# Fitting a minibinder to ribose-5-phosphate isomerase

A leucine on a surface helix sits in the middle of this site, with more leucines nearby and charged side chains around them. The target is ribose-5-phosphate isomerase from the unclassified Parcubacteria group, and the binder is a 63-residue miniprotein that meets it with two helices. All structures and outcomes here come from a prediction model, so real binding may differ.

Target: MMLFIGADHRGLLLKEEIKQFLTRKHVAFEDCGAHSLDLQDDFTDYAVAVARKVSESPADHRGIVMCGSGVGVDIVANRFPEVRCALSWEVAIVKQSREHEDINMVAIPAEHIAGSEAIAVVEAFLHTPFSKKEKYIRRIGEINELSQSK

Starting binder: NKEFLEEALDFAKIMVKRFNDAAESKDPELIASFMPILQKVMPQFREEIEEYLKEEAKKKKKQ

A model of the two together, with the target as the first chain:
Amino acid sequence: MMLFIGADHRGLLLKEEIKQFLTRKHVAFEDCGAHSLDLQDDFTDYAVAVARKVSESPADHRGIVMCGSGVGVDIVANRFPEVRCALSWEVAIVKQSREHEDINMVAIPAEHIAGSEAIAVVEAFLHTPFSKKEKYIRRIGEINELSQSK
Amino acid sequence: NKEFLEEALDFAKIMVKRFNDAAESKDPELIASFMPILQKVMPQFREEIEEYLKEEAKKKKKQ
Repeated sequence: MMLFIGADHRGLLLKEEIKQFLTRKHVAFEDCGAHSLDLQDDFTDYAVAVARKVSESPADHRGIVMCGSGVGVDIVANRFPEVRCALSWEVAIVKQSREHEDINMVAIPAEHIAGSEAIAVVEAFLHTPFSKKEKYIRRIGEINELSQSK
Repeated sequence: NKEFLEEALDFAKIMVKRFNDAAESKDPELIASFMPILQKVMPQFREEIEEYLKEEAKKKKKQ
């Protein structure tokens, strides 16, 4: 598993908090930016960078993206056919999204979550397996067909 | 300009939120882990503001 993380200026501090946690737990990751504060950056740049990395190996790569509300990075991520991104600030939702939707990206609302809660979301995202039940495989197939439809 | 000042204000609010969340946890480890992040980011925030002020001074000389 390879992990990629990105955030605009509104998510920068939370991204650094998550990186400290990942480093302390010896979890390898690649930081796709922002690498320093740019008050005029656009969340799209970082969401695209992470989504491209996840799309290279959607079963093995994982992405974490942050902006203020998380909505913008979530929208951008889901424009990539190989990506299934969940916007979440609750562990229960992330676990369910992993189990049912086999999400490979999570969008975190940096302005609306405490660091301890975001860390719990990240842990749930990284450690919860896809359930592989027939009904969820079928529904994911229906999602994939939308990307292939004309 | 006005867009920059809005983003700078919003970022300042976000910093206060991150610190307040760490402090409200009453977990000394969370508070301690946040301080290096502030030490890294605060000079960057100052630099952004200083660059803005330099550019505003240039614009006022042209007016």

That central leucine is target L13. Every change below is in the binder, and each mutant is made from and compared with the current lead, initially the starting binder. Only a mutant that comes out ahead is carried forward.

## The target loop from A110 to A114

What does K17→L/S33→Q do to the interface?

Prediction: The mutant comes out behind. On helix 1, binder K17 lies against target E111 and H112 and hydrogen-bonds to the backbone of I113. Leucine has no side-chain donor and keeps only the E111 contact, while binder R18 loses its bond to target A110. On helix 2, Q33 adds a hydrogen bond to target R24, which apparently does not compensate.

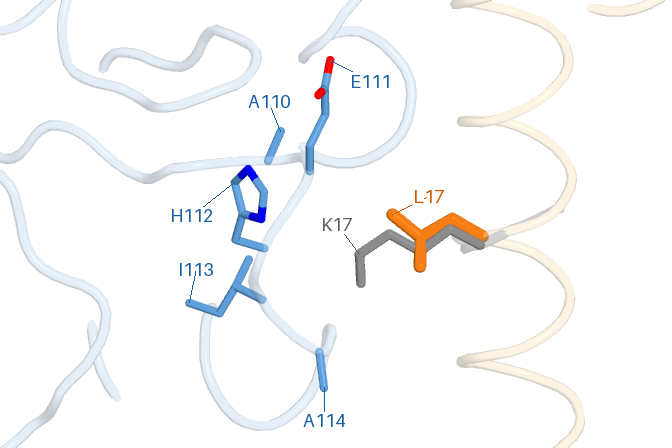
K17→L beside target E111, H112 and I113, with the old side chain gray, the new one orange and target residues blue. Each close-up shows one of several predicted models, with close polar atoms joined by dashes; the discussion ignores those that don't recur across predictions.

How does A8→G/K17→H compare?

Prediction: It too falls behind. Histidine is shorter than lysine and only grazes target E111, and binder R18 again loses its bond to A110. Position 8 hardly meets target L39 with either residue, though glycine may weaken helix 1.

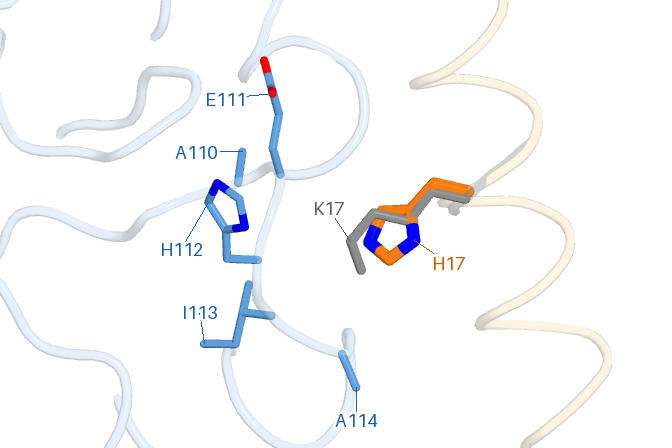
K17→H beside target E111, H112 and I113.

What follows from shortening two side chains with E7→D/R18→T?

Prediction: The current lead stays ahead. Binder R18 rests on target L13 and L14, forms a salt bridge with E17 and hydrogen-bonds to the backbones of A110 and I113. Threonine retains only L13. Aspartate at binder position 7 gives up glutamate's hydrogen bond to target H9 and salt bridge with R10. Both replacements seem to lack the necessary reach.

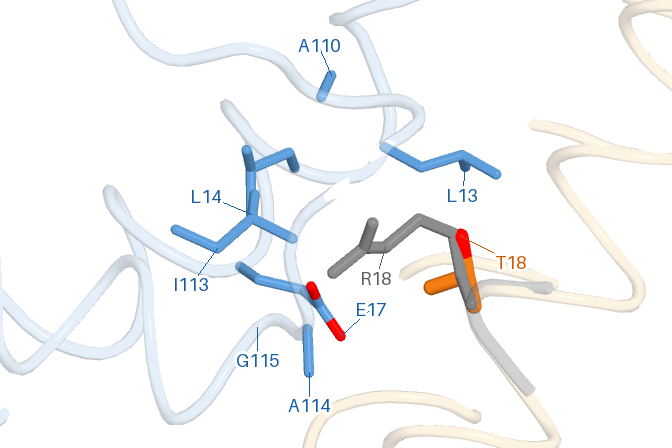
R18→T with target L13, L14, E17, A110 and I113.

## The leucine patch and the helix beside it

What happens with two tyrosines, F11→Y/K40→Y?

Prediction: This mutant lands far behind. Binder F11 sits among target L13, L37 and L39. Tyrosine keeps these neighbours and adds H9, but its hydroxyl may be costly in such greasy surroundings. On helix 2, Y40 trades lysine's salt bridge with target E16 for simple contact and a hydrogen bond to the H35 backbone. Either change could be responsible.

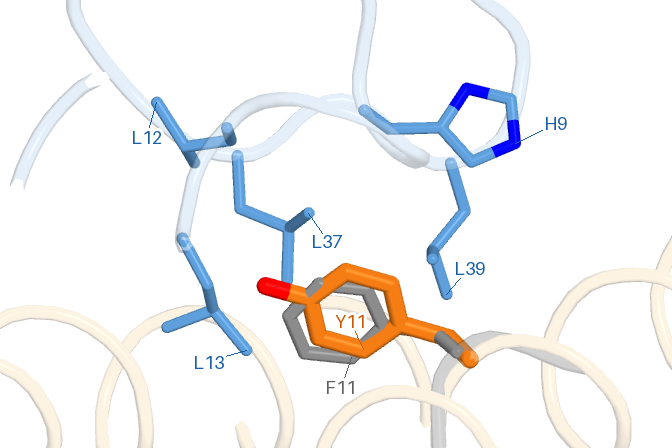
F11→Y among target H9, L13, L37 and L39.

What about S33→D/V41→Y, both on helix 2?

Prediction: The pair comes out ahead and becomes the current lead. Binder V41 touches only target L12 and L13, whereas tyrosine also covers E16 and S36 and hydrogen-bonds to E16. Binder K40 loses its salt bridge to that glutamate, along with an unfavorable approach to target K19. At position 33, a backbone hydrogen bond to target Q20 gives way to contact with Q20 and a salt bridge with R24. Wider coverage and the new charge pair may both help.

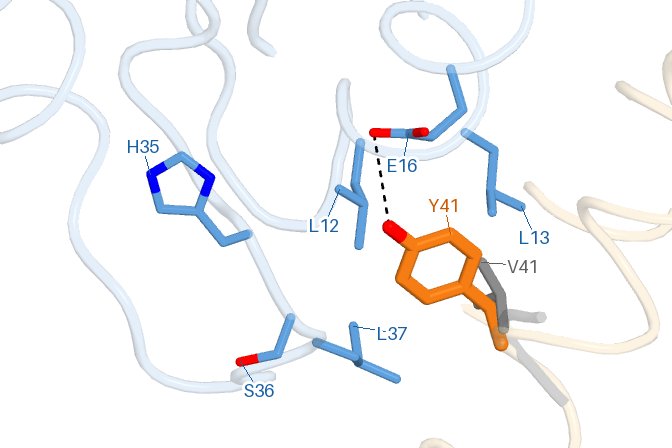
V41→Y with target L12, L13, E16 and S36.

Does E29→D/F34→M, on the same helix, make a difference?

Prediction: It moves ahead and takes over as the current lead. Aspartate keeps glutamate's salt bridge with target R24, and methionine lies against target E17 as phenylalanine does. The partners are unchanged, so the contacts do not explain the gain.

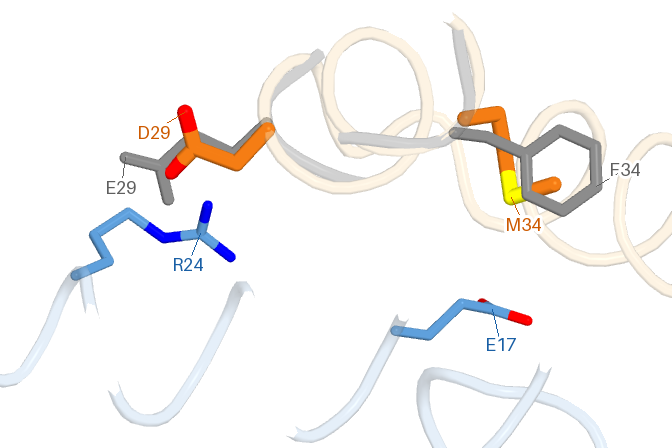
E29→D and F34→M with target R24 and E17.

## Along both binder helices

How does swapping charges for hydrophobic groups in E7→F/R18→L turn out?

Prediction: The mutant trails by a wide margin. Binder L18 still covers target L13 and L14, but cannot pair with E17 or bond to the loop backbone. Binder F7 contacts target L39 and Q40 instead of bonding to H9 and R10. Hydrophobic contact appears a poor substitute for these polar links.

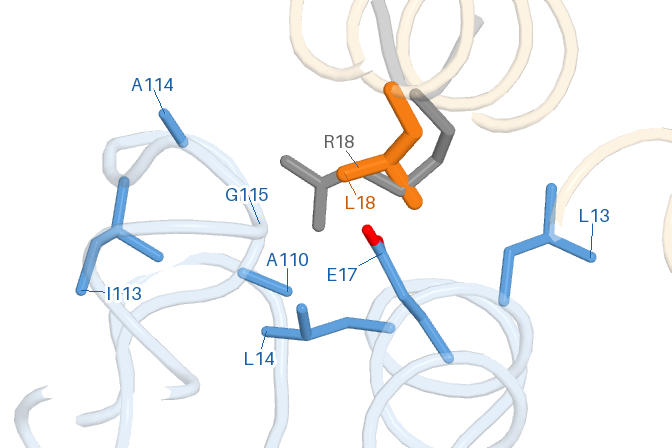
R18→L with target L13, L14, E17, A110 and I113.

Where does F11→I/I37→K stand?

Prediction: It finishes far behind. Isoleucine at position 11 remains hydrophobic and picks up target H9 and R10, but loses L13. Binder K37 keeps isoleucine's contacts with target E16 and E17 and hydrogen-bonds to Q20, yet forms no salt bridge with either acid. Binder D29 also parts from target R24. The loss of ring coverage on L13 is one plausible cost.

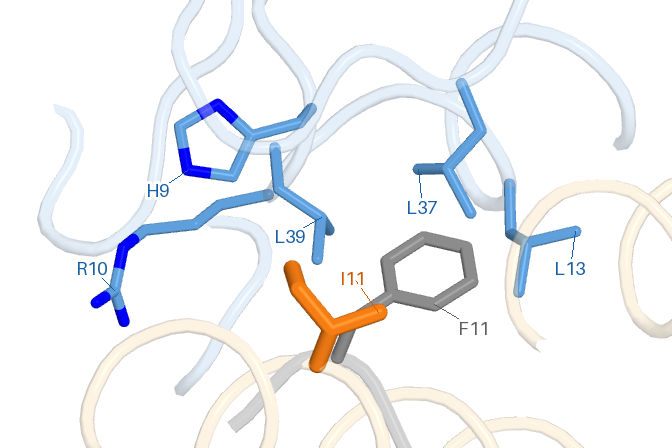
F11→I among target H9, R10, L13, L37 and L39.

What is the effect of adding two hydroxyls through F4→Y/A32→S?

Prediction: The mutant draws about level, and the current lead is kept. Near the start of helix 1, either ring lies against target L39 and Q40, so there seems to be room for the hydroxyl. Binder position 32 has no lasting contact with the target before or after.

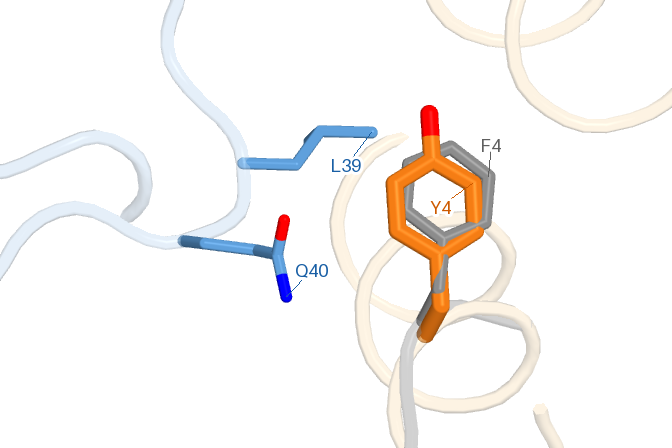
F4→Y against target L39 and Q40.

How does K17→S/I37→L fare?

Prediction: It drops far behind. In the current lead, binder K17 touches target E111, and serine loses that contact. Leucine at binder position 37 keeps target E16 and E17 and adds Q20, but binder D29 loses its salt bridge, and Y41 and Q44 leave target S36. The altered branching may shift helix 2, though its effect cannot be separated from that of the serine.

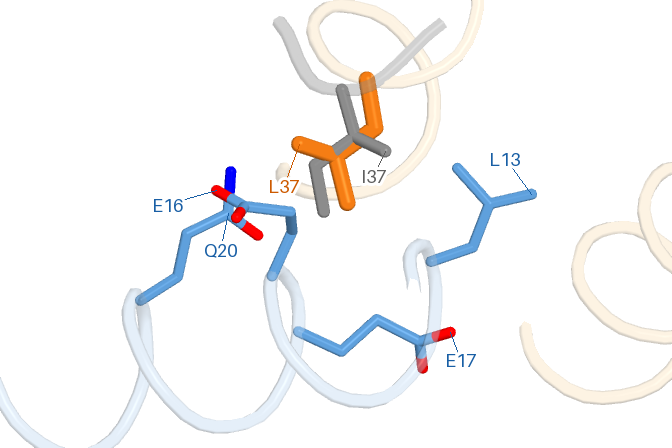
I37→L with target L13, E16, E17 and Q20.

## The flanking target loops

What do two lysines, R18→K/E48→K, bring?

Prediction: They leave the mutant behind the current lead. Binder K18 preserves the salt bridge with target E17 and contact with L13, but loses L14 and both backbone hydrogen bonds. This suggests that arginine's broad guanidinium group supplies more than charge. On helix 2, K48 removes a like-charge approach to target D38, but loses the hydrogen bond to the L39 backbone and only brushes L37 and L39.

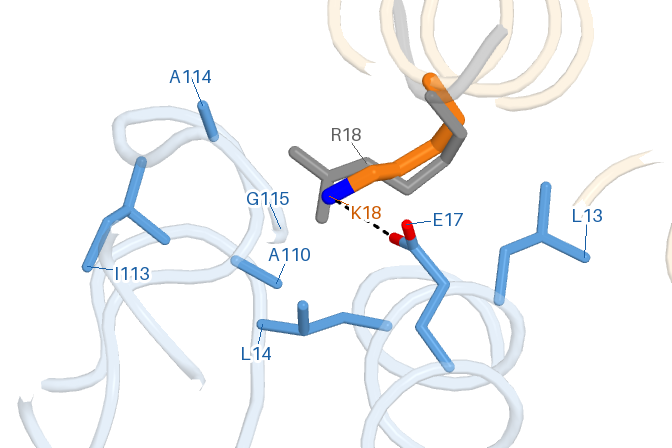
R18→K with target L13, L14, E17, A110 and I113.

What comes of L30→V/E48→F?

Prediction: The result is far behind. Binder F48 spreads over target L37, D38 and L39 without glutamate's backbone hydrogen bond, placing a nonpolar ring beside an acid. Near the other end of helix 2, the shorter V30 loses leucine's contact with target S116. Both may contribute.

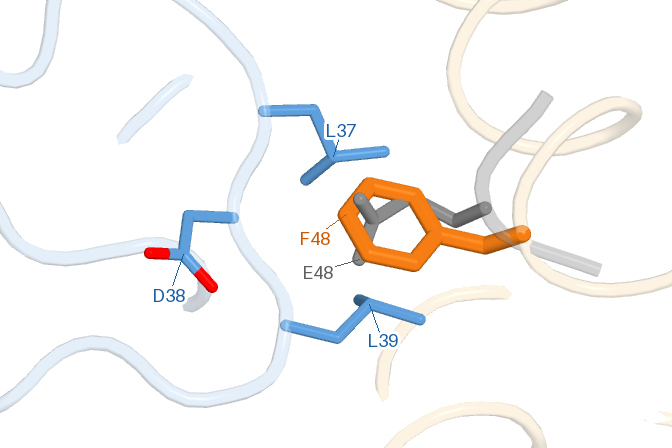
F48 from the E48→F change over target L37, D38 and L39.

And how does D29→E/E48→A compare?

Prediction: Neither design is clearly ahead, so the current lead remains. Binder E29 holds the same salt bridge with target R24. Alanine at position 48 gives up nearly all contact, but also ends the repulsion with target D38, and these effects may cancel. The E48 hydrogen bond therefore looks dispensable.

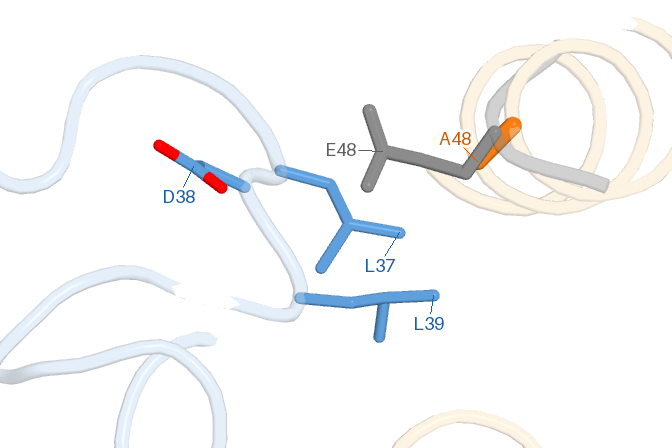
E48→A beside target L37, D38 and L39.

## The middle of helix 1

What happens when F11→D/L30→R introduces two charges?

Prediction: The mutant comes out far behind. Binder D11 gains a salt bridge with target R10 and keeps L39, but abandons L13 and L37, and binder E7 loses its bond to H9. A carboxylate is probably ill suited to this leucine patch. Binder R30 keeps target S116 and adds G115, so the visible losses centre on position 11.

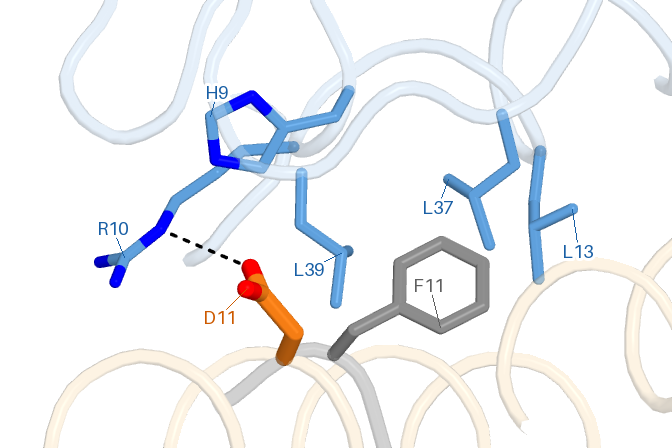
F11→D among target R10, L13, L37 and L39.

How does the design respond to I14→W/R18→T?

Prediction: It falls a long way behind. Binder I14 sits against target R10 and E111, while tryptophan leaves R10 and reaches L13 and A110. Binder T18 touches target L13 and E17 without arginine's salt bridge or backbone bonds. A large neighbouring ring does not seem to replace those interactions, and may carry its own cost.

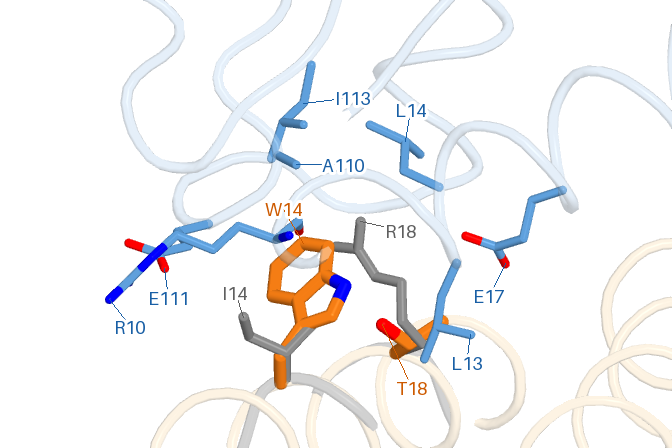
I14→W and R18→T with target R10, L13, E17, A110 and E111.

What does F4→Y/F11→N give?

Prediction: This mutant ends up far behind. Binder Y4 keeps target L39 and Q40. Binder N11 hydrogen-bonds to the target H9 backbone but leaves L13 and L37, and binder F45 loses L39. Since F4→Y makes little difference alongside A32→S, removing the ring at position 11 is the likely cause.

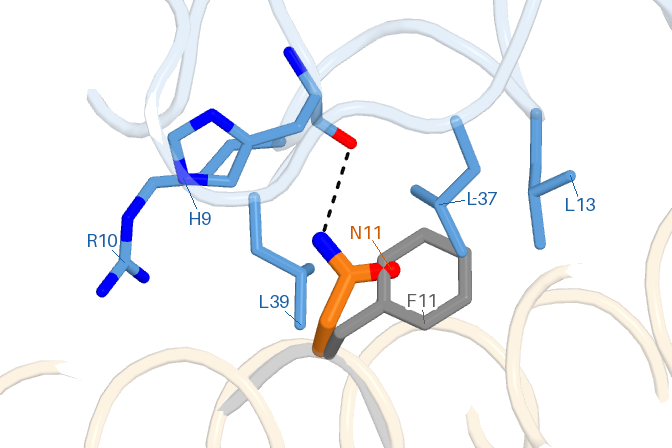
F11→N among target H9, L13, L37 and L39.

How do the conservative changes I14→M/K17→R perform?

Prediction: They put the mutant behind. Binder R17 hydrogen-bonds to the backbone of target E111 and touches H112. However, binder M14 keeps only E111, and both it and binder D10 stop lying against target R10. Thinner coverage of that arginine may outweigh the new bond.

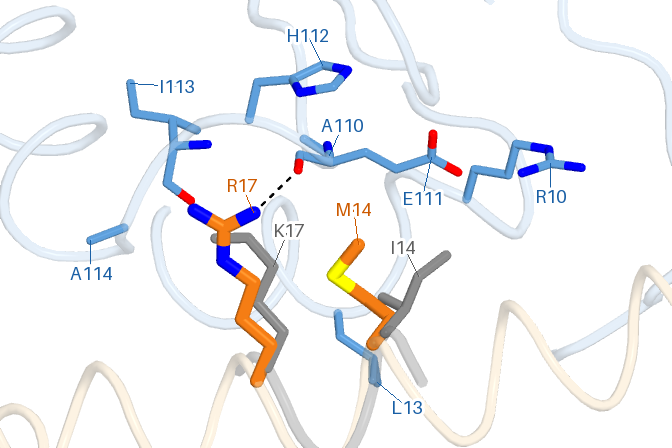
I14→M and K17→R with target R10, E111 and H112.

## What this target wants

The best design carries E29→D/S33→D/F34→M/V41→Y. It comes out ahead of the starting binder, and its interface is predicted with confidence.

Final binder: NKEFLEEALDFAKIMVKRFNDAAESKDPDLIADMMPILQKYMPQFREEIEEYLKEEAKKKKKQ

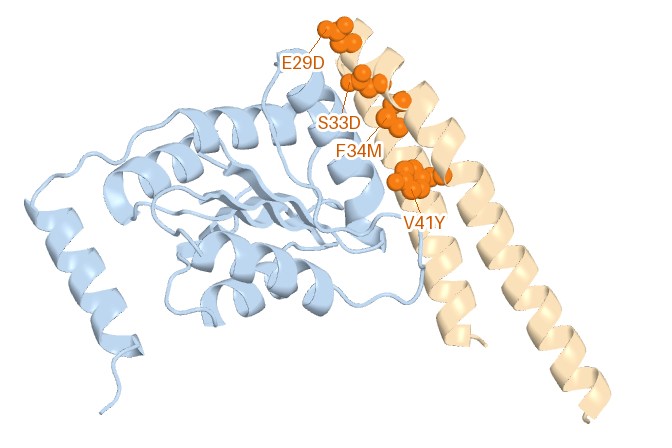
The final complex, with the target pale blue, the binder pale orange and side chains that differ from the start as orange spheres.

Because changes come in pairs, preferences at single positions are inferences. On helix 1, the predictions favor phenylalanine at 11, covering target L13, L37 and L39, and arginine at 18, joining target E17 to the backbones of A110 and I113. Every mutant that replaces either comes out behind. Around them, the predictions favor glutamate at 7 for target H9 and R10, isoleucine at 14 and lysine at 17.

On helix 2, they favor tyrosine at 41, spanning target L12 and L13 and bonding to E16, with acids at 29 and 33 facing target R24. Leucine at 30, methionine at 34 and isoleucine at 37 complete the preferred surface. There appears to be room for tyrosine at binder position 4, serine at 32 and alanine at 48.

The predictions argue against polar or smaller side chains at binder position 11, against shortening the side chains at 7, 17 and 18, and against trading polar links for hydrophobic bulk.